# Substitutions in a minibinder against serine acetyltransferase

The starting design is an 88-residue minibinder whose strands lie against a largely acidic patch of loops on bacterial serine acetyltransferase. None of these binders has been made or assayed, so all structures and binding effects are predictions.

Target sequence: MIRTKEDLRTYIAADRKAQPPAKSLIKRHFDDVTKMKTLLRKSEYHHNNPGVIHKLLYCFHWWRCKRIQRSYCSELWPNVFGKGLMIWHPERIIVNGAARVGDYCSLSSGVVIAHSNHENPVIGDYVELMIDSKVLGGVHVADHVRIGANALVLKDIDEADTTWAGQPAHKIGATGTVEHPIPTIAKMED

Starting binder sequence: SRTRVYQGAIDDEWIRVRVVERDDGSQDIYVKDDGDYQPALDARYTDDRIRAAYRNRDGNERVAIFVRRNGRMQLDKIRRYDGDLDDD

Structure prediction before any mutation:
């Protein structure tokens, strides 16, 4: 959770290390993913601190963040994601504000993290959510889990370092995500 | 080796316990609160209960207690660690 200026700096640095911003000044101006994540982190910092100035700055950064989200038909909320968030394709991502996701999560388009029966997912660190995958309800997902494209997770995944696919999701491999050099898909041999 | 992660939250404290089962059946237990995973100061893991001692970021020593309910390992309570896992 982002509470101090040091937390804010750490989260933004981790996000940008995991997913480097566009290099040129012109391309950086159009890098909506980096802008959206930076605005999300600033919104979290101000949201988590008391006072009128923090509330005003929260509203300013959050409004700008929401404008980018709406242009991609996406819904993200403060205080859901840990540091090092990767968003490879920002389109149609729907996340409930009461969900919790750990550090170095990777998302793509069409990912849904939503409640069922008023219970929200709790997702660990280094989890990859591939395109159109869904995690629904009060399920727990262990660290280093890879959730394959279009998979539907409706039950706890307690075993770390595994790959899951299908509707409903089932284990298809004993290989998960890696921490280095970039927290991404574990090396699977052809 | 096989790794399982159990997690829960009490009073905005999100506790994760990582259980690494080695090939010989022995287990290493790690705890994450707000920082990185650290080796448990002391731990006991059974089919229906986990007790794992850890130090939080304020330097206070705590025990996280998980209990299996309806087939799911759930965080039941967090208490002060006094050098002994047993409080029963």
């Amino acid at each position: 959770m982002i509470r101090t200026k040091e937390d804010l700096r750490t989260y933004i640095a981790a996000d940008r290390k995991a997913q480097p911003p566009a290099k040129s000044l012109i391309k950086r101006h159009f890098d909506d993913v980096t802008k959206m994540k930076t605005l999300l982190r600033k919104s979290e910092y101000h949201h988590n601190n008391p006072g009128v100035i923090h509330k005003l700055l929260y509203c300013f950064h959050w409004w700008r963040c929401k404008r980018i989200q709406r242009s991609y038909c996406s819904e993200l909320w403060p205080n859901v994601f840990g540091k090092g968030l990767m968003i490879w394709h920002p389109e149609r991502i729907i996340v409930n504000g009461a969900a919790r996701v750990g550090d170095y999560c990777s998302l793509s388009s069409g990912v849904v993290i939503a409640h069922s029966n008023h219970e929200n997912p709790v997702i660990g660190d280094y989890v990859e959510l591939m395109i159109d995958s869904k995690v629904l309800g009060g399920v727990h997902v262990a660290d280093h889990v890879r959730i394959g494209a279009n998979a539907l997770v409706l039950k706890d995944i307690d075993e770390a370092d595994t790959t899951w696919a299908g509707q409903p999701a089932h284990k298809i491999g004993a290989t998960g995500t890696v921490e280095h050099p970039i927290p991404t898909i574990a090396k699977m041999e052809d | 080796s096989r790794t399982r992660v159990y997690q829960g939250a009490i009073d905005d404290e999100w506790i994760r316990v990582r259980v690494v089962e080695r090939d010989d059946g022995s287990q290493d237990i790690y705890v994450k609160d707000d920082g990185d995973y650290q080796p448990a100061l002391d731990a006991r893991y059974t089919d229906d209960r986990i007790r794992a001692a850890y130090r939080n970021r304020d330097g206070n020593e705590r025990v996280a207690i998980f209990v299996r309910r309806n087939g799911r390992m759930q965080l039941d309570k967090i208490r002060r660690y006094d050098g002994d896992l047993d409080d029963d």

On the binder's first strand, T3 and V5 form backbone hydrogen bonds with target A160 and D158. Binder V5 also rests against target A142 and D143, and binder Q7 against target V122 and H140. From the second strand, W14 covers target R100, V101, G102 and V122. Binder R2, R16, R18, K32 and R72 form salt bridges with target carboxylates, while Y37, in a binder loop, hydrogen bonds to target D143.

This is the first working design. All substitutions are in the binder, and each design is compared with the working design it comes from.

## R2T/R72K

Q: What happens when arginines on the first and seventh strands become threonine and lysine?

A: The pair is predicted to be harmless, with no gain to carry forward. T2 still touches target E159 but cannot form arginine's salt bridge. K72 preserves the bonds to target G138 and D156 and adds packing against target H140 and D156.

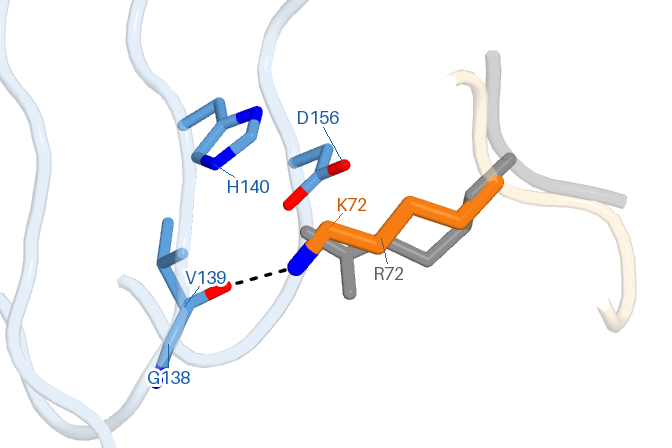
R72K, with the old side chain in gray, the new one in orange, and target G138, H140 and D156 in blue. In every panel, a dashed line is a polar contact in that particular model; the text counts only contacts that most of the models share.

## Q74R

Q: How does arginine compare with glutamine at position 74 on the seventh strand?

A: This design is predicted to bind more tightly and becomes the working design. Q74 has no stable partner, whereas R74 hydrogen bonds to the backbone of target G138, lies against target H140 and forms a salt bridge with target D156. Its length and positive charge probably allow it to engage all three.

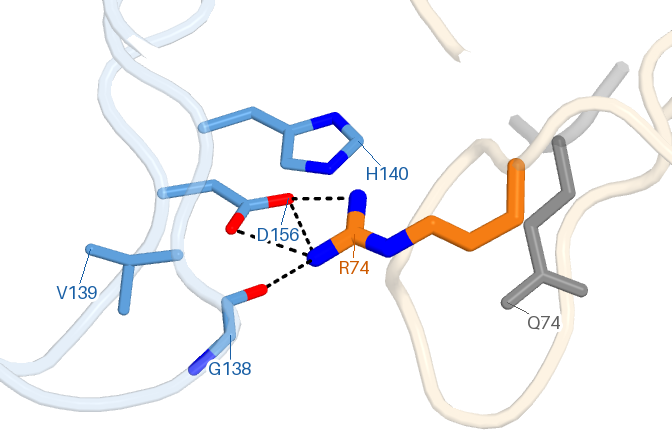
Q74R beside target G138, H140 and D156.

## Y37N/R74H

Q: What follows from asparagine at loop position 37 and histidine at 74?

A: A far weaker binder is expected, so the working design stands. N37 loses tyrosine's hydrogen bond to target D143, and H74 loses arginine's hold on target G138, H140 and D156. Both may be too short, though their effects cannot be separated here.

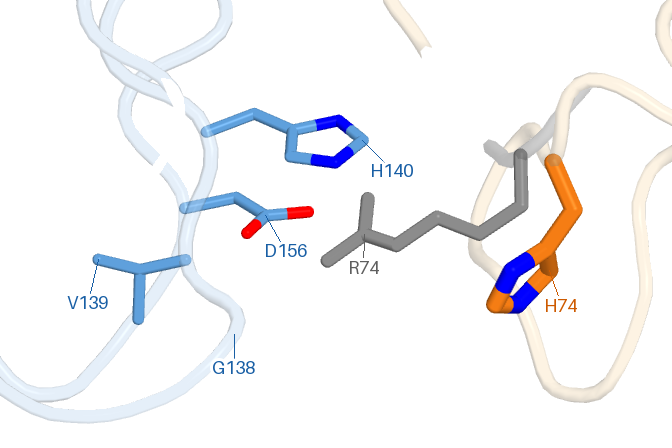
R74H near target G138, H140 and D156.

## W14F

Q: What does a smaller aromatic ring do at position 14 on the second strand?

A: It is predicted to be harmless, and the working design keeps W14. Phenylalanine retains the packing against target R100 and V122 but gives up target V101 and G102. Contacts gained elsewhere, including a salt bridge from binder K32 to target D103, may offset that loss.

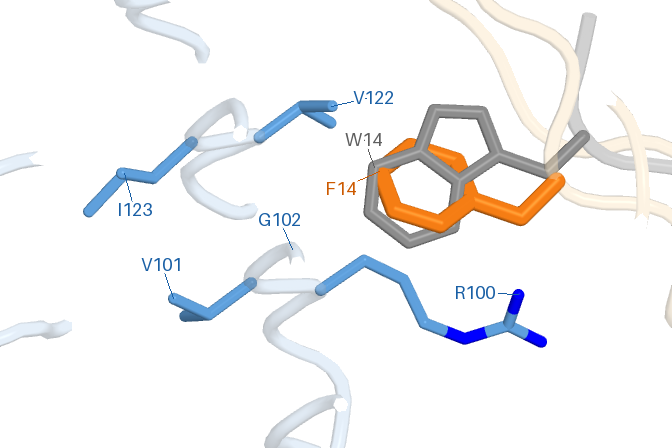
W14F with target R100, V101, G102 and V122.

## R74Y

Q: How does the design fare with tyrosine at position 74?

A: The substitution is predicted to be very harmful and is dropped. Tyrosine keeps none of arginine's contacts with target G138, H140 and D156, and binder R4 and Q7 lose contacts too. An uncharged ring appears to be a poor partner for this acidic site.

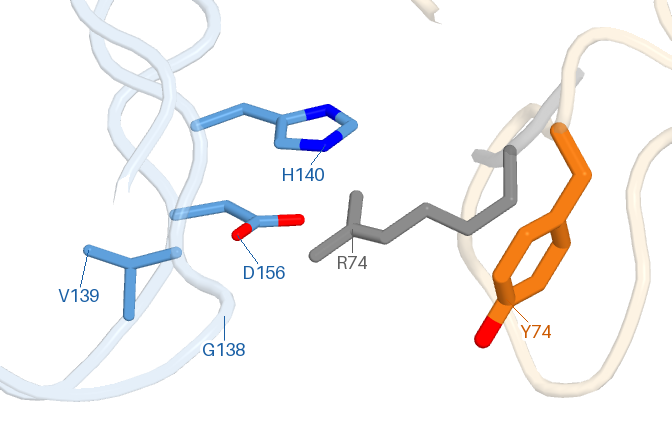
R74Y beside target G138, H140 and D156.

## D11A

Q: What is the effect of removing the negative charge at loop position 11?

A: Predicted binding hardly changes, and D11 stays. The aspartate has no lasting contact with the target, and alanine only grazes target R100, so little seems to be at stake.

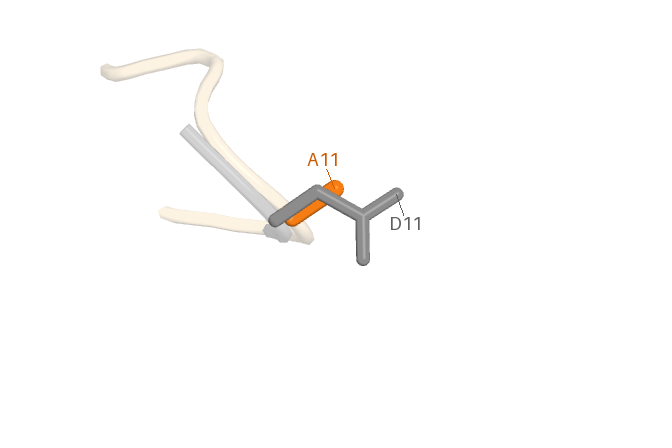
D11A, with no target residue near enough to be drawn.

## V5H/Q7Y

Q: What happens when two first-strand residues acquire rings?

A: The design is predicted to bind more weakly and is set aside. H5 keeps valine's contacts with target A142, D143 and D158. Y7 spreads farther than glutamine, reaching target G124, A142 and D143, but loses the backbone hydrogen bond to target H140. Binder W14 also slips off target V101 and G102. Crowding is a possible cause, though neither substitution can be singled out.

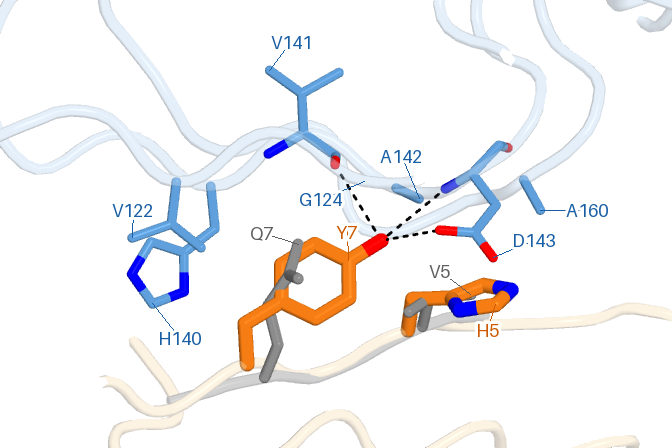
V5H/Q7Y among target V122, H140, A142 and D143.

## R2Q/Q7N

Q: How do glutamine at position 2 and asparagine at position 7 affect the design?

A: Together they are predicted to be neutral, and neither is kept. Q2 replaces the salt bridge to target E159 with a hydrogen bond. N7 reproduces glutamine's contacts with target V122, H140 and V141, suggesting that the shorter amide reaches far enough.

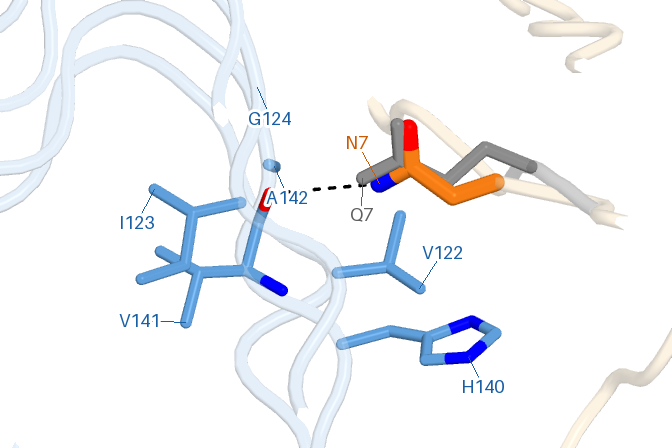
Q7N with target V122, H140 and V141.

## V5L/Y37H

Q: What comes of pairing leucine at position 5 with histidine at 37?

A: Much weaker binding is predicted, leaving the working design unchanged. L5 holds on to target A142 and D158 but loses valine's packing against target D143. H37 merely brushes that aspartate, where tyrosine makes a hydrogen bond. A looser grip on target D143 from both positions may explain the decline.

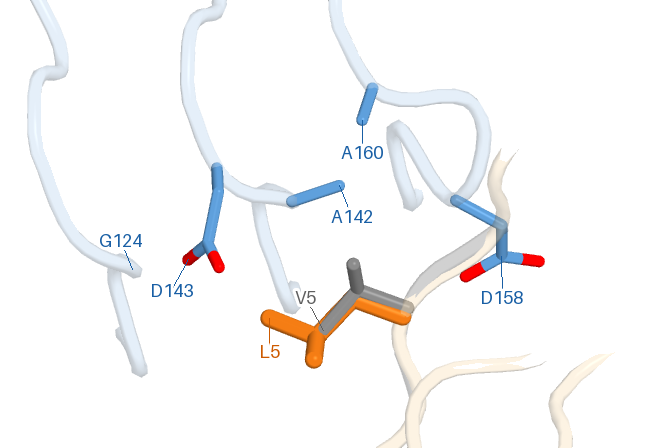
V5L near target A142, D143 and D158.

## Y6L/Y37F

Q: What if two tyrosines become leucine and phenylalanine?

A: This is expected to be a far weaker binder, so both tyrosines stay. L6 loses the ring's contact with target D158, and the backbone bond from binder V5 to that residue disappears too. F37 lacks the hydroxyl needed to hydrogen bond to target D143. The disturbed strand pairing, the missing hydroxyl or both could be responsible.

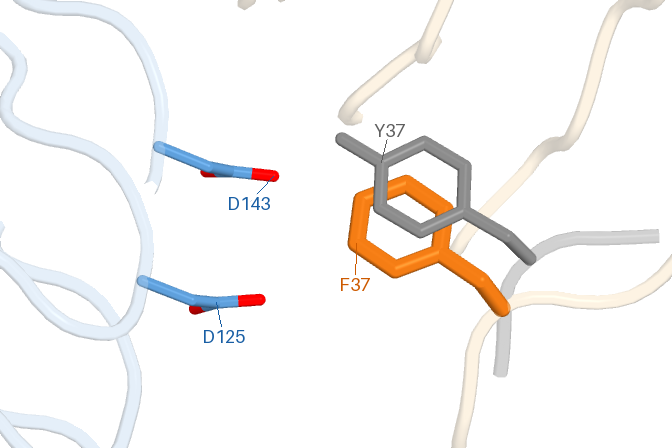
Y37F beside target D125 and D143.

## W14T

Q: How does a small, polar threonine fare at position 14?

A: It is predicted to be harmful and is not adopted. Tryptophan covers target R100, V101, G102 and V122, whereas threonine only skims R100 and V122. Since phenylalanine is tolerated, the position probably needs enough bulk to press against those two target residues.

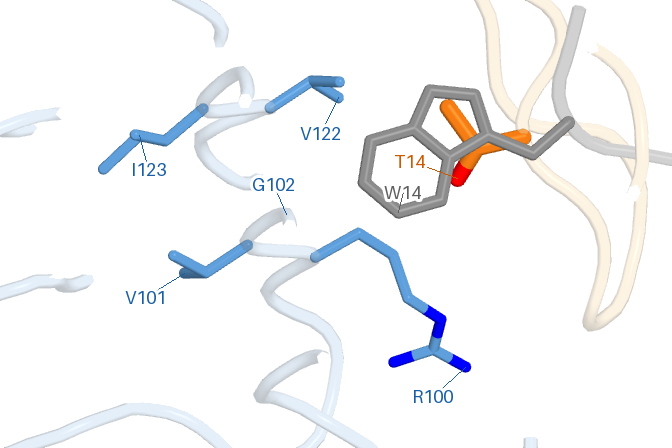
W14T with target R100, V101, G102 and V122.

## R57Q

Q: What does neutralizing the arginine at loop position 57 do?

A: The change is predicted to be harmless but no help, and R57 remains. Neither the working design's arginine nor the glutamine contacts the target consistently. Binder K32 loses its salt bridge to target D125 at no evident cost.

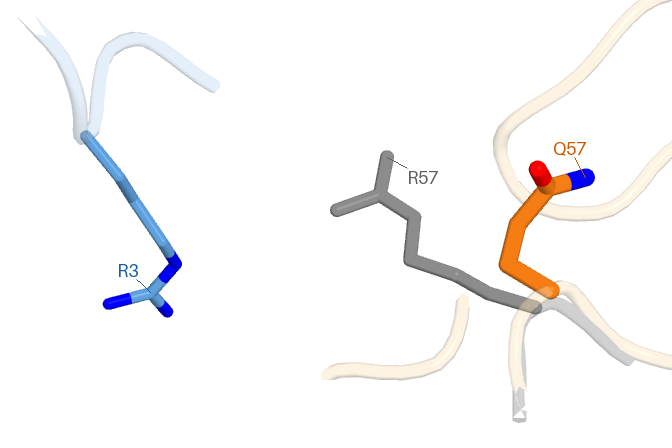
R57Q near target R3.

## V5R

Q: What happens when position 5, next to target D143, becomes arginine?

A: The design is predicted to bind far more weakly and is discarded. R5 gains a salt bridge with target D143 but loses valine's packing against target A142 and its backbone bond to target D158. The binder shifts, and its T3 separates from target A160. The new charge pair apparently cannot make up for the disrupted strand pairing.

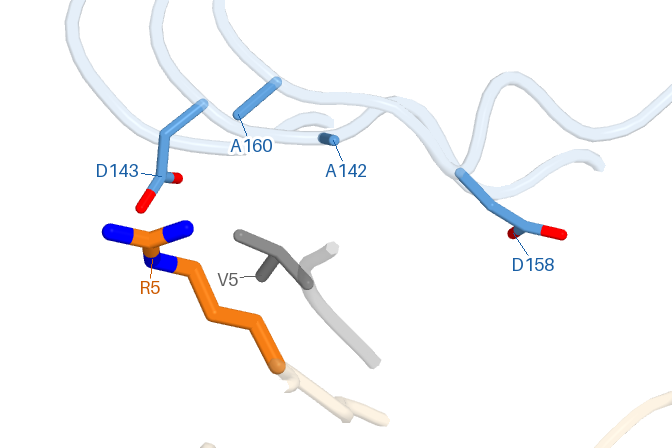
V5R among target A142, D143, D158 and A160.

## R4A/R16Q

Q: How does the design respond when arginines on the first and second strands become uncharged?

A: A weaker binder is expected, and both arginines are retained. R4 lies against target D158, while alanine makes only glancing contacts there. Q16 trades a salt bridge with target D125 for a hydrogen bond to target D143. Less packing and less positive charge against an acidic surface may both contribute.

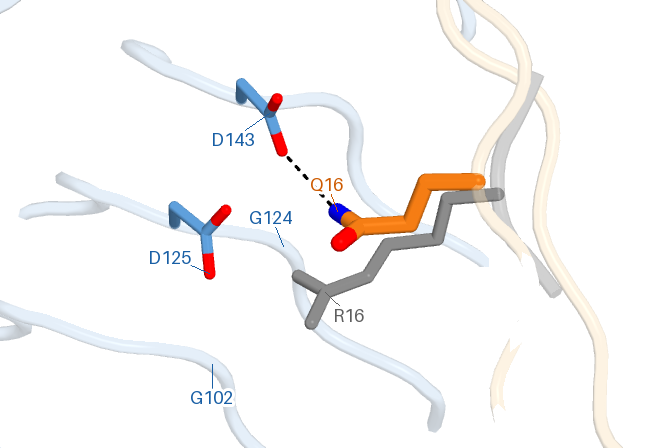
R16Q beside target D125 and D143.

## Q7F

Q: What is the effect of phenylalanine at position 7?

A: Predicted binding is about the same, so Q7 stays. The ring gives up the hydrogen bonds to target H140 and V141 but packs more widely, adding target G124, V141 and A142. These changes may balance. Binder W14 again leaves target V101 and G102, so that loss alone is unlikely to explain the result for V5H/Q7Y.

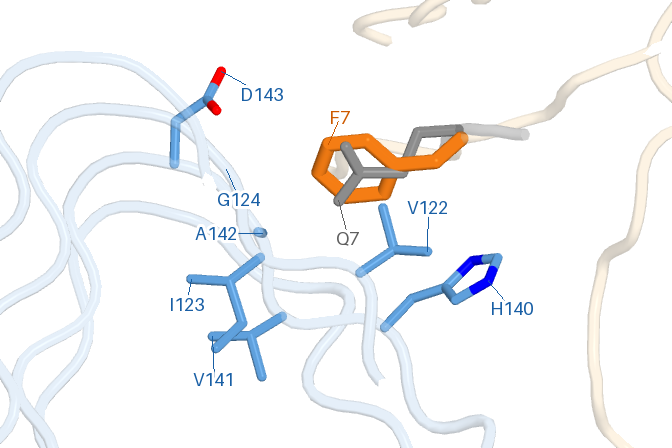
Q7F with target V122, G124, H140, V141 and A142.

## R72Q/R74V

Q: What if these two seventh-strand arginines become glutamine and valine?

A: The pair is predicted to be harmful and is not carried forward. Q72 still bonds to target G138, but its salt bridge to target D156 becomes a hydrogen bond. V74 loses all of arginine's target contacts. Neither position now offers target D156 a positive charge, a plausible reason for the decline.

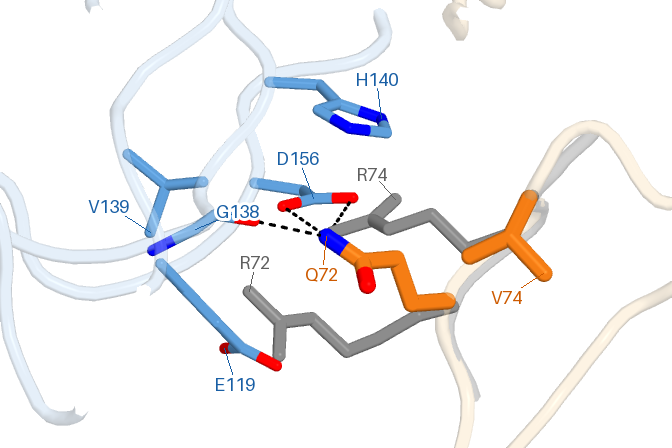
R72Q/R74V near target E119, G138, H140 and D156.

## A9V/W14F

Q: What happens when valine at first-strand position 9 accompanies phenylalanine at 14?

A: The combination is predicted to be helpful, and both substitutions enter the working design. V9 settles against target R100, which alanine scarcely reaches. F14 keeps target R100 and V122 while releasing V101 and G102. Elsewhere, binder D12 gains contacts with target M1 and R100, and binder Q7 bonds to the backbone of target G124. Because W14F alone is neutral, the gain probably comes from A9V, though it may depend on the smaller ring nearby.

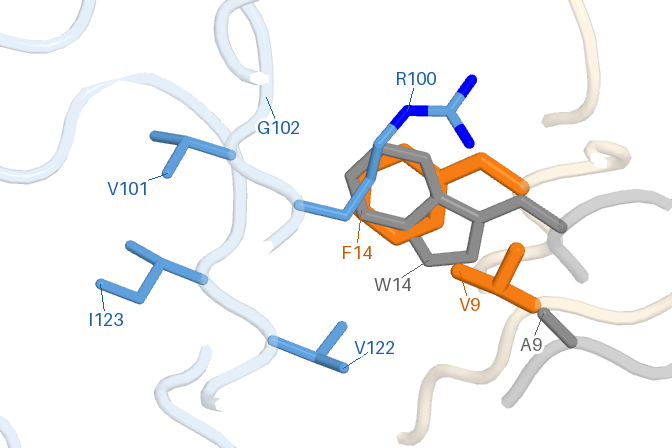
A9V/W14F with target R100, V101, G102 and V122.

## Y37H/R74K

Q: How does the design fare with histidine at position 37 and lysine at 74?

A: It is predicted to bind more weakly, so the working design stands. H37 loses tyrosine's hydrogen bond and packing with target D143. K74 remains positive but pairs with target E119, abandoning arginine's contacts with target G138, H140 and D156. Either loss could account for the result.

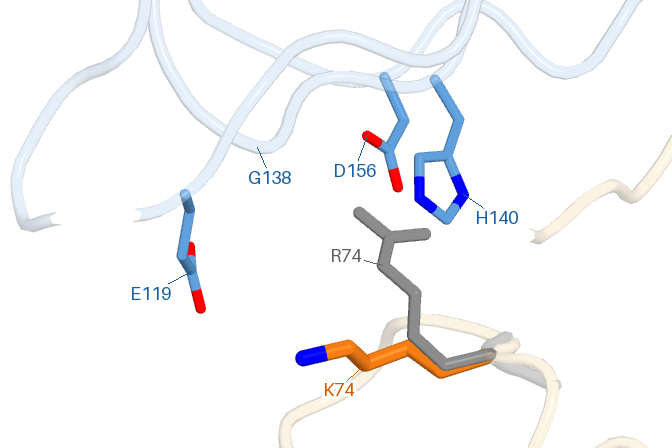
R74K among target E119, G138, H140 and D156.

## The final design

The best design carries A9V/W14F/Q74R and is expected to be a far stronger binder than the starting design, with a confidently predicted interface.

Final binder sequence: SRTRVYQGVIDDEFIRVRVVERDDGSQDIYVKDDGDYQPALDARYTDDRIRAAYRNRDGNERVAIFVRRNGRMRLDKIRRYDGDLDDD

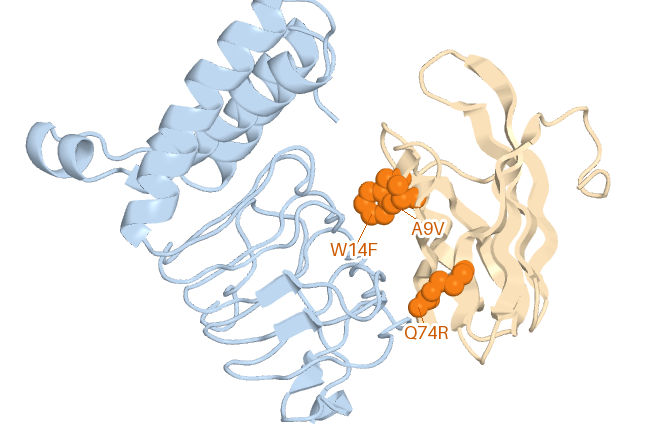
The final complex, with the target in pale blue, the binder in pale orange and the A9V/W14F/Q74R side chains as orange spheres.

## What this target wants from a binder

The predictions favor a first strand that pairs with the backbone of target A160 and D158 through binder positions 3 and 5. Valine is the preferred residue at 5, as every design with a larger one fares worse, though only arginine is tried alone. Around target R100 and V122, they favor valine at binder position 9 and an aromatic ring at 14.

Along the acidic surface, the predictions favor arginine at binder position 74, reaching target G138, H140 and D156. They also support keeping binder Y37 for its hydrogen bond to target D143, along with binder R4, Y6 and R16, although that evidence comes only from paired substitutions. Binder positions 2, 7, 11 and 57 appear more forgiving, and 72 accepts lysine.

The changes to avoid are those that disturb the strand pairing, remove the ring at binder position 14, or cost binder positions 37 and 74 their polar contacts. Even a new salt bridge is predicted to be a poor trade if the first strand loses its backbone bonds.